The target is an XRE-family HTH domain transcriptional regulator from Eubacteriales.

Target sequence (residues written without a prefix): MTTGKKIKLIRTFRGLTQKELGDKSGIHEVAIRKYELGKNLPKPDQLRKIADALNVNVNALAEFDIQADGDVLPLLFAIDEVFSVELKDIDGEPGIFFKDKSLIQFLKDWQAMKELLAMGSQTMDNYNIWKTIRPSVTKVTHED

Starting antibody Fv (heavy chain H: and light chain L:, each numbered sequentially): VH: QVQLLESGAVLARPGTSVKISCKASGFDFTEYDMHWVKQRPGQGLEWIGGNYFETGKTMYDPKFQGRVTITADTSTSTVFMELSSLRSEDTAVYYCARGFSGRFEYWGQGTLVTVSS VL: DIQMTQSPSSLSASVGDRVTITCKASQDILAFLSWYQQKPEKAPKSLIYYAAFLIDGVPSRFSGSGSGTDYTLTISSLQPEDFATYYCLQGLNSLPTFGGGTKVEIK

Folding the sequences together gives this model.
């Protein structure tokens, strides 16, 4: 999903007009409309203001361009530095496992959402809303 | 301004059918789900079914499956509910509601359907 | 089918009381729960969605909390206009279900 589609989805879920989101974020209504249509891409500081107004993690609204392993592997290495990734082989299938209890709970919740979606018991809009709202806005580290 | 205007009260006999409507205004009808909710006198709210815009599918509570038909006309922004084989326990107020991700933010005024022998 | 068990079914309270209403789901509903207020012969009014998000214009004495299967609506200081029936609704999937309702009556 694009950033603009995510903004529209969460704004609509919260029952906000584009004007109300603009007022909450300090961004003009016209700019909000153009972001949602994908005509303009919000700069990092503008996206943060929108994320704060929607009460979501700013990275949940961001787009990630993933086309090669070079787009993925550095992120996995960065995750390992914070959460200690464990690698295990199960029946010839390599897997990534987390020891952090909050990430384990997220993975269980995510598995449940994917199963409901595959069974037709979950809508794509609900799944996308959940993926955008579920990530914590609170930083992992305590150092400033 | 979001408005949902339901059709007028209906008096019906057991074994017949009723069709009621909910006309929407003030929003893009195709961007929201439309639901019907039953409330018997002095009783709680009961979801009947809904038309989901994302999938284009209509879903029903199993209790009403086979007796209820929900349709929508996007050209007039109107949703309909038809309930067949009417029984005395179908005497209730029927609300339409605009939904988004299970959130029913706007409601019609309710349509009283009375089934009397 | 996701069943919603709402309790109590009724309660009596005085103006100024703290009122707590609970809903328990038969399975994890991942915070896809909303709360509604209904006054006699009126359509329901939305109060809270996604367990804890207050609808704009709803008084701040209303709050929601919970996760997993257990959810709570709290009215911190009951006002005369709050005497009504309250319902929870799970919206996790395409088969939403209401709780049985809680009637809040003046004592």
């Amino acid at each position: 999903m694009t950033t603009g589609k995510k903004i529209k989805l969460i704004r609509t879920f919260r029952g906000l007009t584009q004007k109300e989101l603009g007022d909450k974020s300090g961004i003009h209504e016209v700019a909000i409309r153009k972001y949602e249509l994908g005509k303009n891409l919000p700069k990092p500081d503008q996206l943060r203001k929108i994320a704060d107004a929607l009460n979501v993690n700013v990275n949940a609204l961001a787009e990630f361009d993933i086309q090669a392993d070079g787009d993925v592997l550095p992120l996995l290495f960065a995750i390992d530095e914070v959460f200690s990734v464990e690698l295990k082989d199960i029946d010839g299938e390599p897997g990534i496992f987390f020891k952090d209890k909050s990430l384990i709970q997220f993975l269980k919740d995510w598995q449940a959402m994917k199963e409901l979606l595959a069974m037709g018991s979950q809508t794509m809009d609900n799944y996308n809303i959940w993926k955008t709202i579920r990530p914590s806005v609170t930083k992992v580290t305590h150092e400033d | 301004q979001v408005q949902l205007l339901e059709s007028g009260a209906v008096l019906a006999r057991p074994g017949t059918s009723v069709k009621i409507s909910c006309k929407a205004s003030g929003f893009d009808f195709t961007e929201y789900d439309m639901h019907w909710v039953k409330q018997r006198p002095g009783q709680g709210l009961e979801w009947i079914g809904g038309n989901y815009f994302e999938t284009g599918k209509t879903m029903y509570d199993p209790k009403f499956q086979g007796r209820v038909t929900i349709t929508a006309d996007t050209s007039t922004s109107t949703v309909f509910m038809e309930l067949s084989s009417l029984r005395s326990e179908d005497t209730a107020v029927y609300y339409c509601a605009r939904g988004f991700s299970g959130r029913f933010e706007y409601w019609g005024q309710g349509t009283l359907v009375t089934v009397s022998s | 089918d996701i069943q919603m068990t709402q309790s109590p079914s009724s309660l009596s309270a005085s103006v100024g009381d703290r009122v707590t209403i609970t809903c328990k789901a038969s399975q994890d509903i991942l915070a896809f729960l909303s709360w509604y207020q209904q006054k006699p012969e009126k359509a329901p009014k939305s109060l809270i969605y996604y367990a804890a998000f207050l609808i704009d214009g709803v008084p701040s004495r209303f709050s929601g909390s919970g996760s997993g299967t257990d959810y709570t609506l709290t009215i911190s200081s009951l006002q005369p206009e709050d005497f009504a029936t309250y319902y929870c609704l799970q919206g996790l999937n395409s088969l939403p279900t209401f709780g049985g309702g809680t009637k809040v009556e003046i004592k």

All structures and binding changes here are computed predictions, not laboratory measurements.

## Trial 1: L:F53I

The edit L:F53I, in CDR-L2, leaves predicted binding about the same. In the starting design, L:Phe53 rests against Ile133 on a target helix. Isoleucine keeps the position hydrophobic but removes the ring. The variant cannot be placed reliably on the target, so its contacts are unknown and the tie deserves caution. The starting design remains the running best.

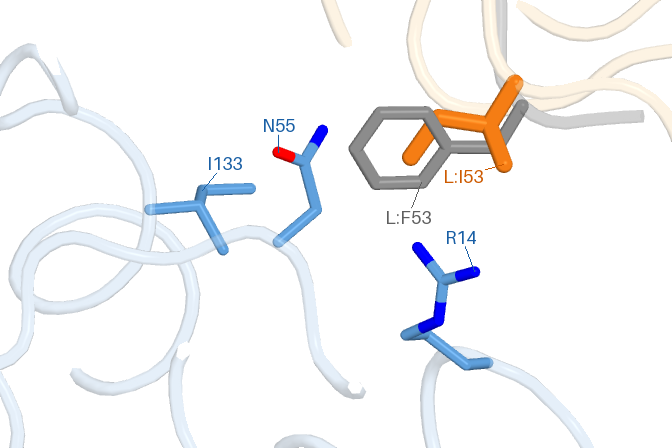
L:F53I near Arg14, Asn55 and Ile133, with the old side chain in gray, the new one in orange and target residues in blue. Only one of the repeated predictions is pictured each time, with dashes for its possible hydrogen bonds; a bond that most other predictions lack is treated as absent in the text.

## Trial 2: L:F53Y and L:L92S

With L:F53Y and L:L92S together, predicted binding is stronger. The ring at L:53 now lies against Arg14 instead of Ile133, a reasonable pairing because aromatic faces suit arginine's flat, charged end. In CDR-L3, L:Leu92 touched Leu116 and made backbone hydrogen bonds to Gln122 and Asn126. The smaller L:Ser92 keeps only the bond to Asn126.

Elsewhere, L:Phe32 gains contact with Phe13 and H:Glu31 settles against Lys8, while L:Leu30 leaves Asp109 and H:Glu54 loses its hydrogen bond to the Met124 backbone. Neither edit can take the credit alone, and both enter the running best.

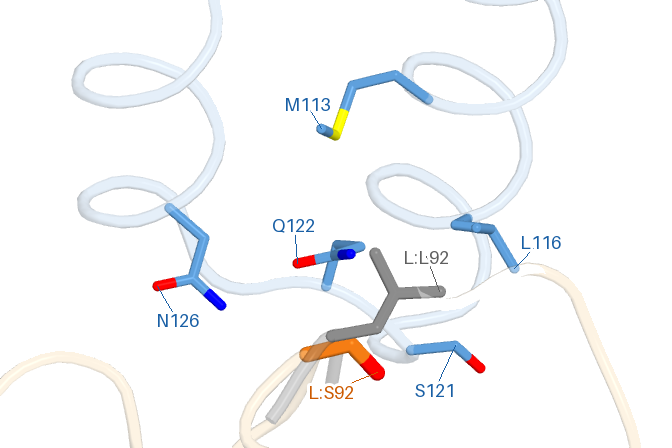
L:L92S with target residues Leu116, Ser121, Gln122 and Asn126.

## Trial 3: H:Y32E and L:Y53T

Combining H:Y32E with L:Y53T is predicted to be harmless, but brings no gain. In CDR-H1, glutamate lies against Thr12 as the tyrosine did, while the short L:Thr53 only grazes Arg14. H:Glu31 trades its salt bridge with Lys8 for one with Arg11, H:Glu54 no longer sits close to the like-charged Asp125, and L:Ser92 gains a hydrogen bond to the Ser121 backbone. Neither ring seems essential, although gains and losses may be cancelling. Neither edit is kept.

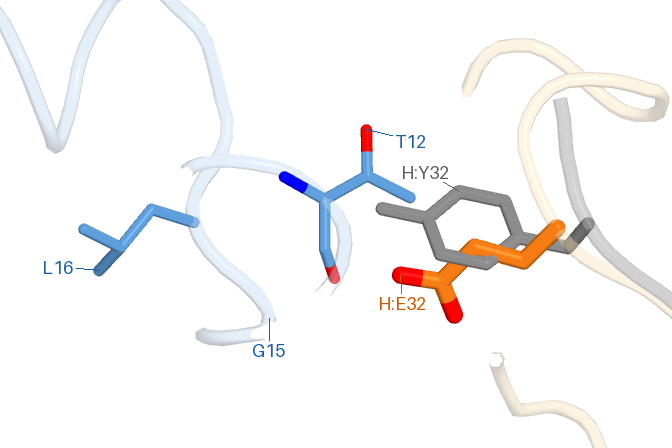
H:Y32E with target residues Thr12, Gly15 and Leu16.

## Trial 4: H:Y32E and H:F100L

Pairing H:Y32E with H:F100L makes predicted binding much weaker. In the running best, H:Tyr32 touches Thr12, and H:Phe100 in CDR-H3 covers Leu9, Thr12 and Phe13 on one helix. No dependable arrangement emerges for the variant. Since H:Y32E was tolerated in trial 3, suspicion falls on H:F100L: leucine is hydrophobic, but may lack the breadth to cover that surface. Losing both rings around Thr12 could also be the problem. The pair is discarded.

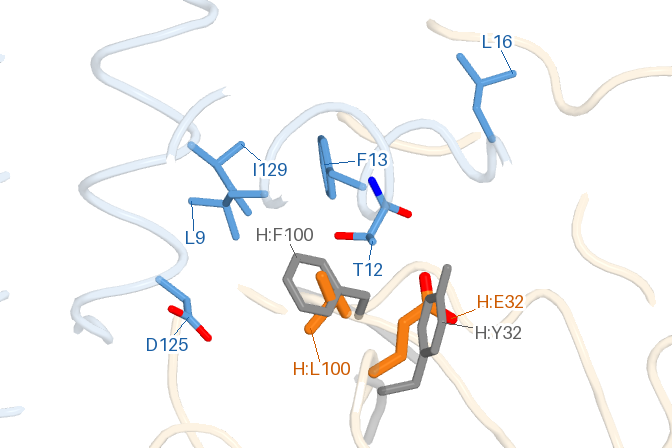
H:F100L and H:Y32E with target residues including Leu9, Thr12 and Phe13.

## Trial 5: L:N93Q

L:N93Q scores level with the running best. Both asparagine and glutamine at this CDR-L3 position touch Ser121 in a target loop. The edit lengthens the side chain by one carbon while preserving its amide, and the extra reach finds no new partner. L:Asn93 stays.

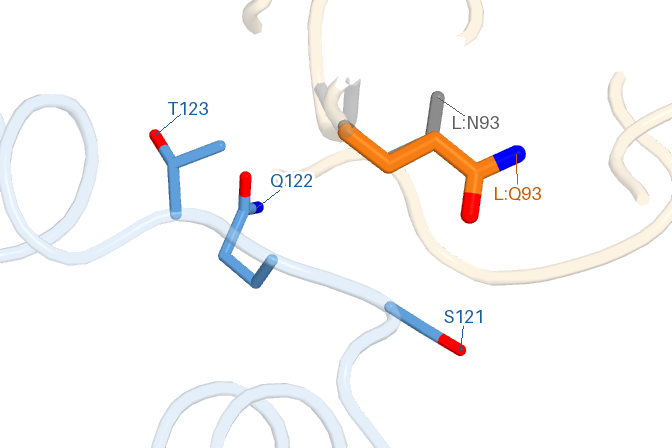
L:N93Q with target residues Ser121, Gln122 and Thr123.

## Trial 6: L:Y49S and L:Y50T

The double edit L:Y49S and L:Y50T scores far below the running best. The framework residue L:Tyr49 lies against Phe13 and Arg14 and hydrogen bonds to Arg14. Its CDR-L2 neighbor L:Tyr50 spans Phe13 and Ile133.

Serine and threonine retain a hydroxyl but have neither the reach nor the flat surface of tyrosine. The variant's placement is uncertain, though lost cover over Phe13 is a plausible cause. Which ring matters more is unresolved, and both tyrosines are retained.

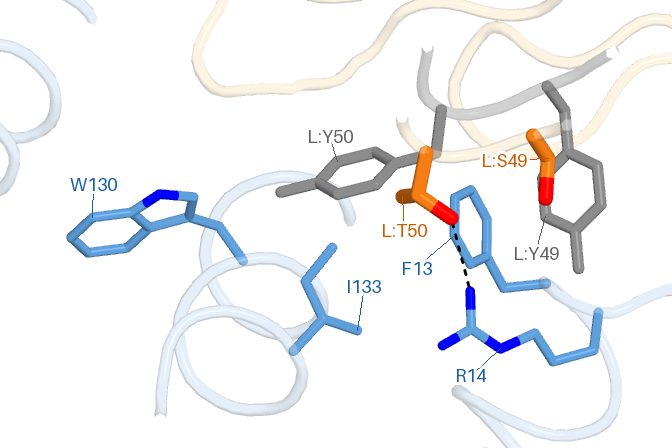
L:Y49S and L:Y50T with target residues Phe13, Arg14, Trp130 and Ile133.

## Trial 7: H:R103Q and L:F32Y

Predicted affinity is much lower with H:R103Q and L:F32Y. H:Arg103 in CDR-H3 leans on Arg14 and hydrogen bonds to the backbone of Phe13 and Arg14. Exposed carbonyls at a helix end suit a long, positive donor, and glutamine is shorter and neutral. L:Phe32 in CDR-L1 sits among Phe13, Asn126, Ile129 and Trp130, a largely nonpolar site where an added hydroxyl might lack room or a partner.

Either edit could be responsible, and there is no trustworthy model of the complex to separate them. Both are dropped.

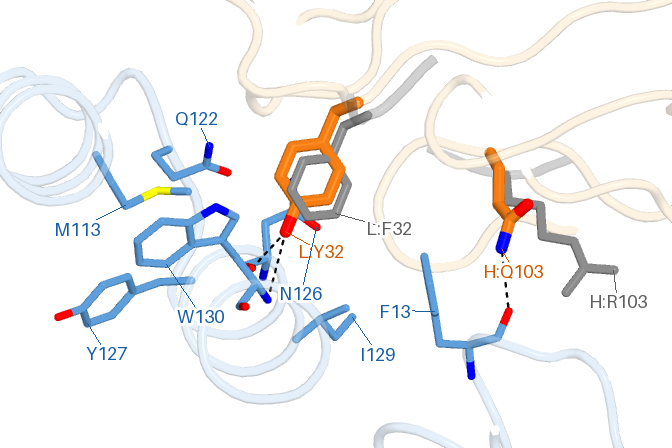
L:F32Y and H:R103Q with target residues including Phe13, Asn126, Ile129 and Trp130.

## Trial 8: L:Y53R

On its own, L:Y53R is predicted to be harmful. Where the tyrosine ring lay against Arg14, arginine now brings a second positive charge close to it. L:Tyr49 also loses its packing against Arg14, and H:Glu31 again switches from Lys8 to Arg11. Repulsion is the likely explanation, since the uncharged residues tried at L:53 showed no such penalty. The running best keeps tyrosine.

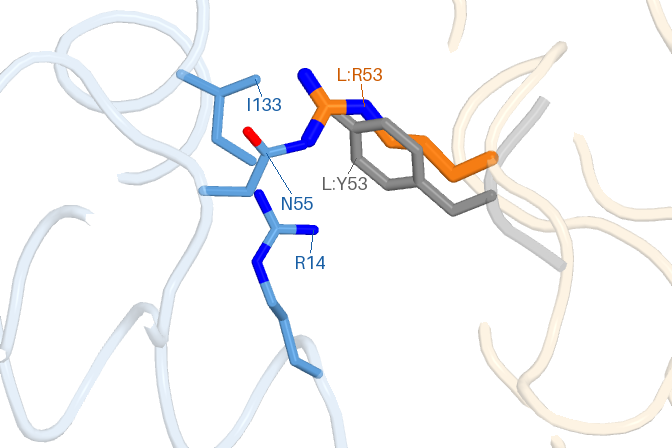
L:Y53R with target residues Arg14, Asn55 and Ile133.

## Trial 9: L:S92G

L:S92G makes no clear difference to predicted binding. L:Ser92 bonds to Asn126 through its backbone, and glycine preserves that bond while adding a backbone bond to Gln122. Main-chain contacts can survive the removal of a side chain, which probably explains the tolerance. The added bond brings no evident benefit, and serine stays.

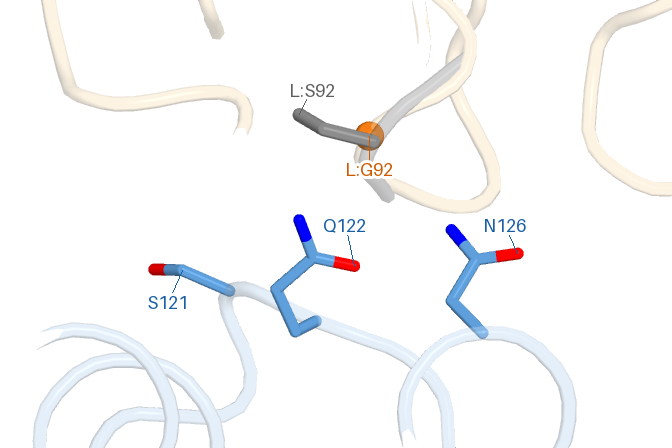
L:S92G with target residues Ser121, Gln122 and Asn126.

## Trial 10: H:S101K and H:E105Q

Together, the CDR-H3 edits H:S101K and H:E105Q are predicted to be very harmful. H:Ser101 tucks against Phe13 and hydrogen bonds to Asn126, whereas H:Glu105 only brushes Gly15. A long, charged lysine may not fit where serine does, making it the likelier culprit. However, the variant has no reliable bound structure, and removing the charge at H:105 could affect the antibody loop itself. Neither edit goes forward.

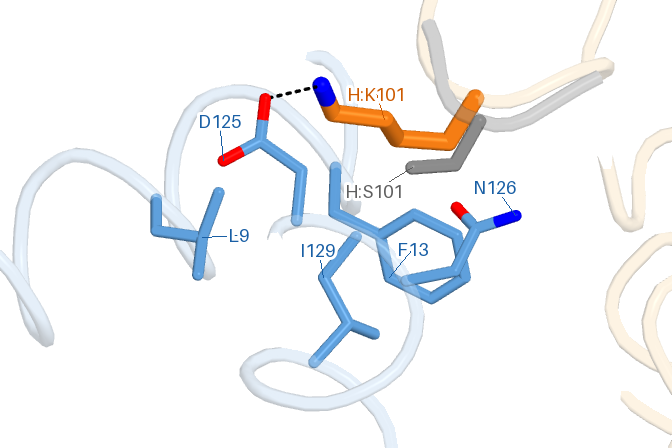
H:S101K with target residues including Phe13, Asp125 and Asn126.

## Trial 11: H:F100V and L:S92L

Predicted binding is far weaker after H:F100V and L:S92L, and the variant's position on the target is unresolved. Valine offers much less surface than phenylalanine to Leu9, Thr12 and Phe13. Leucine at L:92 restores the starting residue, which could make the same backbone bond to Asn126 as serine. That points toward H:F100V, in line with trial 4, although the reversal may also give back some of the gain from trial 2. The running best is unchanged.

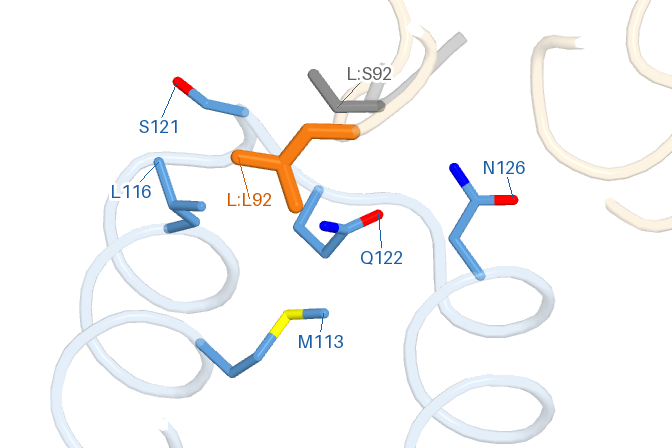
L:S92L with target residues Leu116, Ser121, Gln122 and Asn126.

## Trial 12: H:E105D and L:S92K

A design carrying H:E105D and L:S92K scores well below the running best, a large drop. Aspartate keeps the charge of H:Glu105 but shortens a side chain that hardly reaches Gly15. Lysine puts a long, charged group at L:92, whose backbone bonds to Asn126.

Leucine was accommodated there at the start, so charge or length is a better suspect than bulk alone. Yet the complex is too uncertain to inspect, and both trials that alter H:105 fare badly, so that position cannot be cleared. Both edits are set aside.

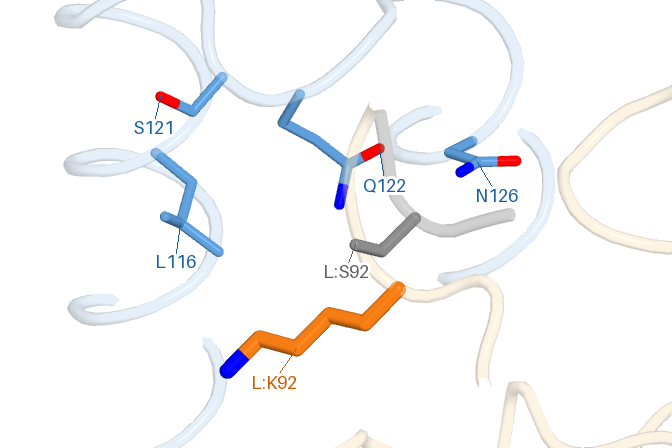
L:S92K with target residues Leu116, Ser121, Gln122 and Asn126.

## Trial 13: L:I29L

The CDR-L1 edit L:I29L gives higher predicted affinity. L:Ile29 made only slight contact with Gln122, while L:Leu29 hydrogen bonds to it through the backbone. L:Ser92 also gains hydrogen bonds to Gln122 and to the Ser121 backbone.

Leucine and isoleucine have the same size but branch at different carbons. The benefit is therefore probably indirect, with the new shape settling the light-chain loops against the target's polar loop. L:I29L joins the running best.

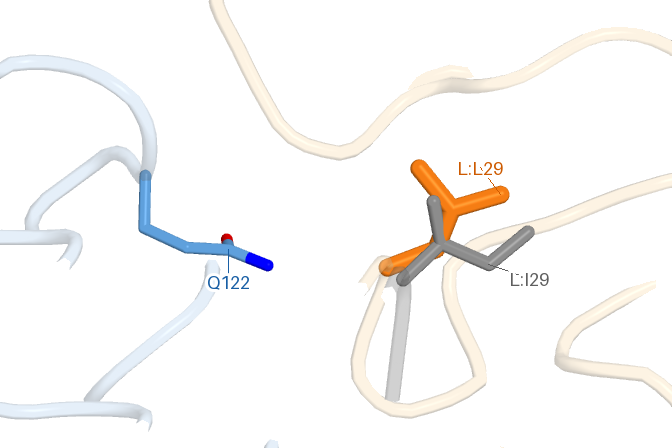
L:I29L with target residue Gln122.

## Trial 14: L:L29F

With L:L29F, predicted affinity is lower. Phenylalanine only skims Leu116 and Gln122, and the backbone bond to Gln122 disappears. So do the hydrogen bonds from L:Gln27 to Ser121 and from L:Ser92 to Ser121 and Gln122. The larger ring seems to disturb the arrangement that leucine supports, so L:Leu29 is retained.

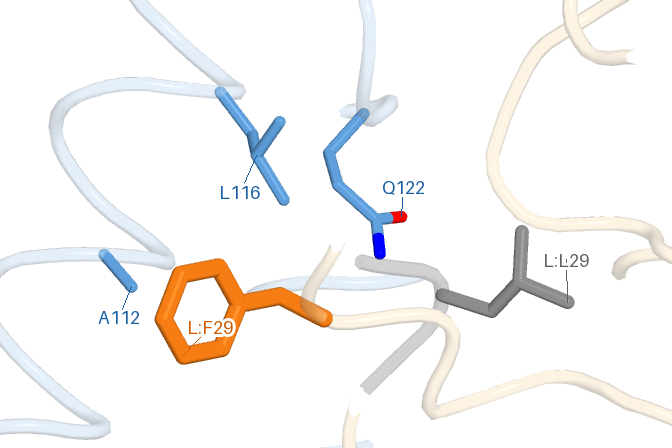
L:L29F with target residues Ala112, Leu116 and Gln122.

## Trial 15: L:F32L and L:S92G

L:F32L combined with L:S92G is predicted to be strongly harmful, and no credible docking is found. Leucine may underfill the space that L:Phe32 occupies among Phe13, Asn126, Ile129 and Trp130. Glycine at L:92 was tolerated in trial 9, which makes L:F32L the leading suspect. That test came before L:Ser92 gained its bonds to Ser121 and Gln122, however, so glycine may cost more now. Neither edit is adopted.

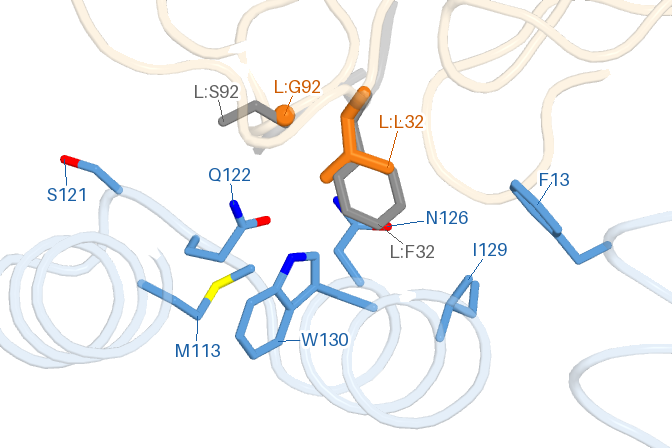
L:F32L and L:S92G with target residues including Phe13, Gln122, Asn126 and Trp130.

## Trial 16: L:L30F and L:Y53Q

The pair L:L30F and L:Y53Q is predicted to be helpful. In CDR-L1, L:Leu30 touched only Met113. Phenylalanine spreads across Asp109, Ala112, Met113 and Leu116 on one helix and reaches Trp130 on another. Meanwhile L:Tyr53, which in the running best contacts Arg14 and Ile133, becomes a glutamine that only just meets Arg14.

Broader coverage of a mostly hydrophobic patch is the natural explanation, although L:L30F is not tested alone. Both edits are carried forward.

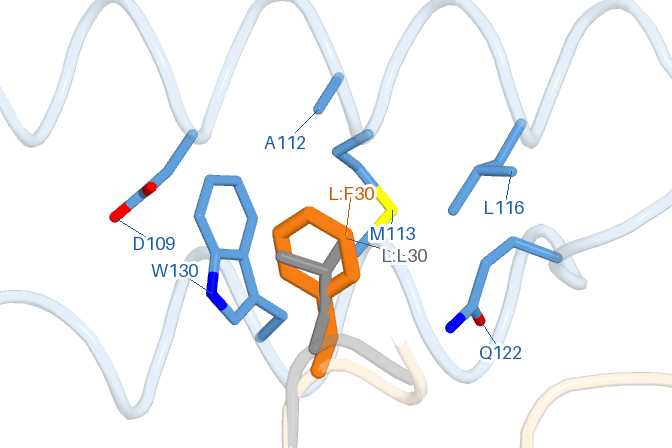
L:L30F with target residues Asp109, Ala112, Met113, Leu116 and Trp130.

## The overall best design

The design from trial 16 is the overall best. It differs from the start by L:I29L, L:L30F, L:F53Q and L:L92S. Its predicted binding is much stronger, and its interface is modelled with confidence.

Final sequence: VH: QVQLLESGAVLARPGTSVKISCKASGFDFTEYDMHWVKQRPGQGLEWIGGNYFETGKTMYDPKFQGRVTITADTSTSTVFMELSSLRSEDTAVYYCARGFSGRFEYWGQGTLVTVSS VL: DIQMTQSPSSLSASVGDRVTITCKASQDLFAFLSWYQQKPEKAPKSLIYYAAQLIDGVPSRFSGSGSGTDYTLTISSLQPEDFATYYCLQGSNSLPTFGGGTKVEIK

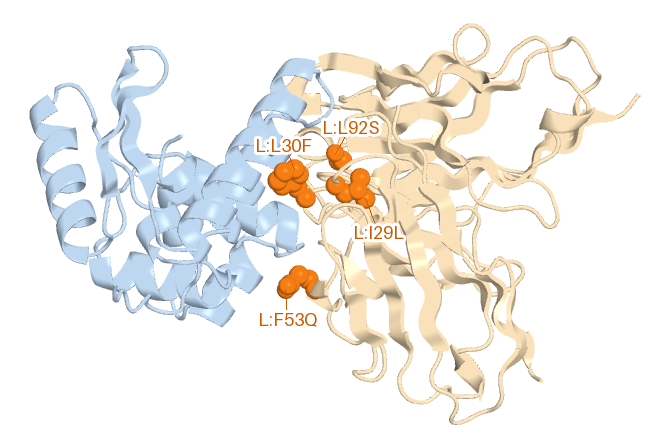
The whole final complex, with the target in pale blue, the binder in pale orange and side chains that differ from the start as orange spheres.

## What this target wants from a binder

The predictions favor aromatic cover around Phe13, supplied by H:Phe100, L:Phe32, L:Tyr49 and L:Tyr50. Every variant altering these rings is predicted to bind far more weakly, though each carried a second edit. Phenylalanine at L:30 appears to extend that cover to Met113, Leu116 and Trp130.

Hydrogen bonds complete the modelled interface. The favored design keeps the long, positive H:Arg103 against the backbone of Phe13 and Arg14, and the small H:Ser101 beside Asn126, which also bonds to the backbones of L:Gly91 and L:Ser92. Toward Ser121 and Gln122, it uses serine at L:92 and leucine at L:29, where both isoleucine and phenylalanine score lower.

H:32, L:53 and L:93 look more permissive, but the predictions argue against a positive charge at L:53 beside Arg14. They also advise, less certainly because the edits were paired, against shrinking the central rings, adding a hydroxyl at L:32, or placing lysine at H:101 or L:92.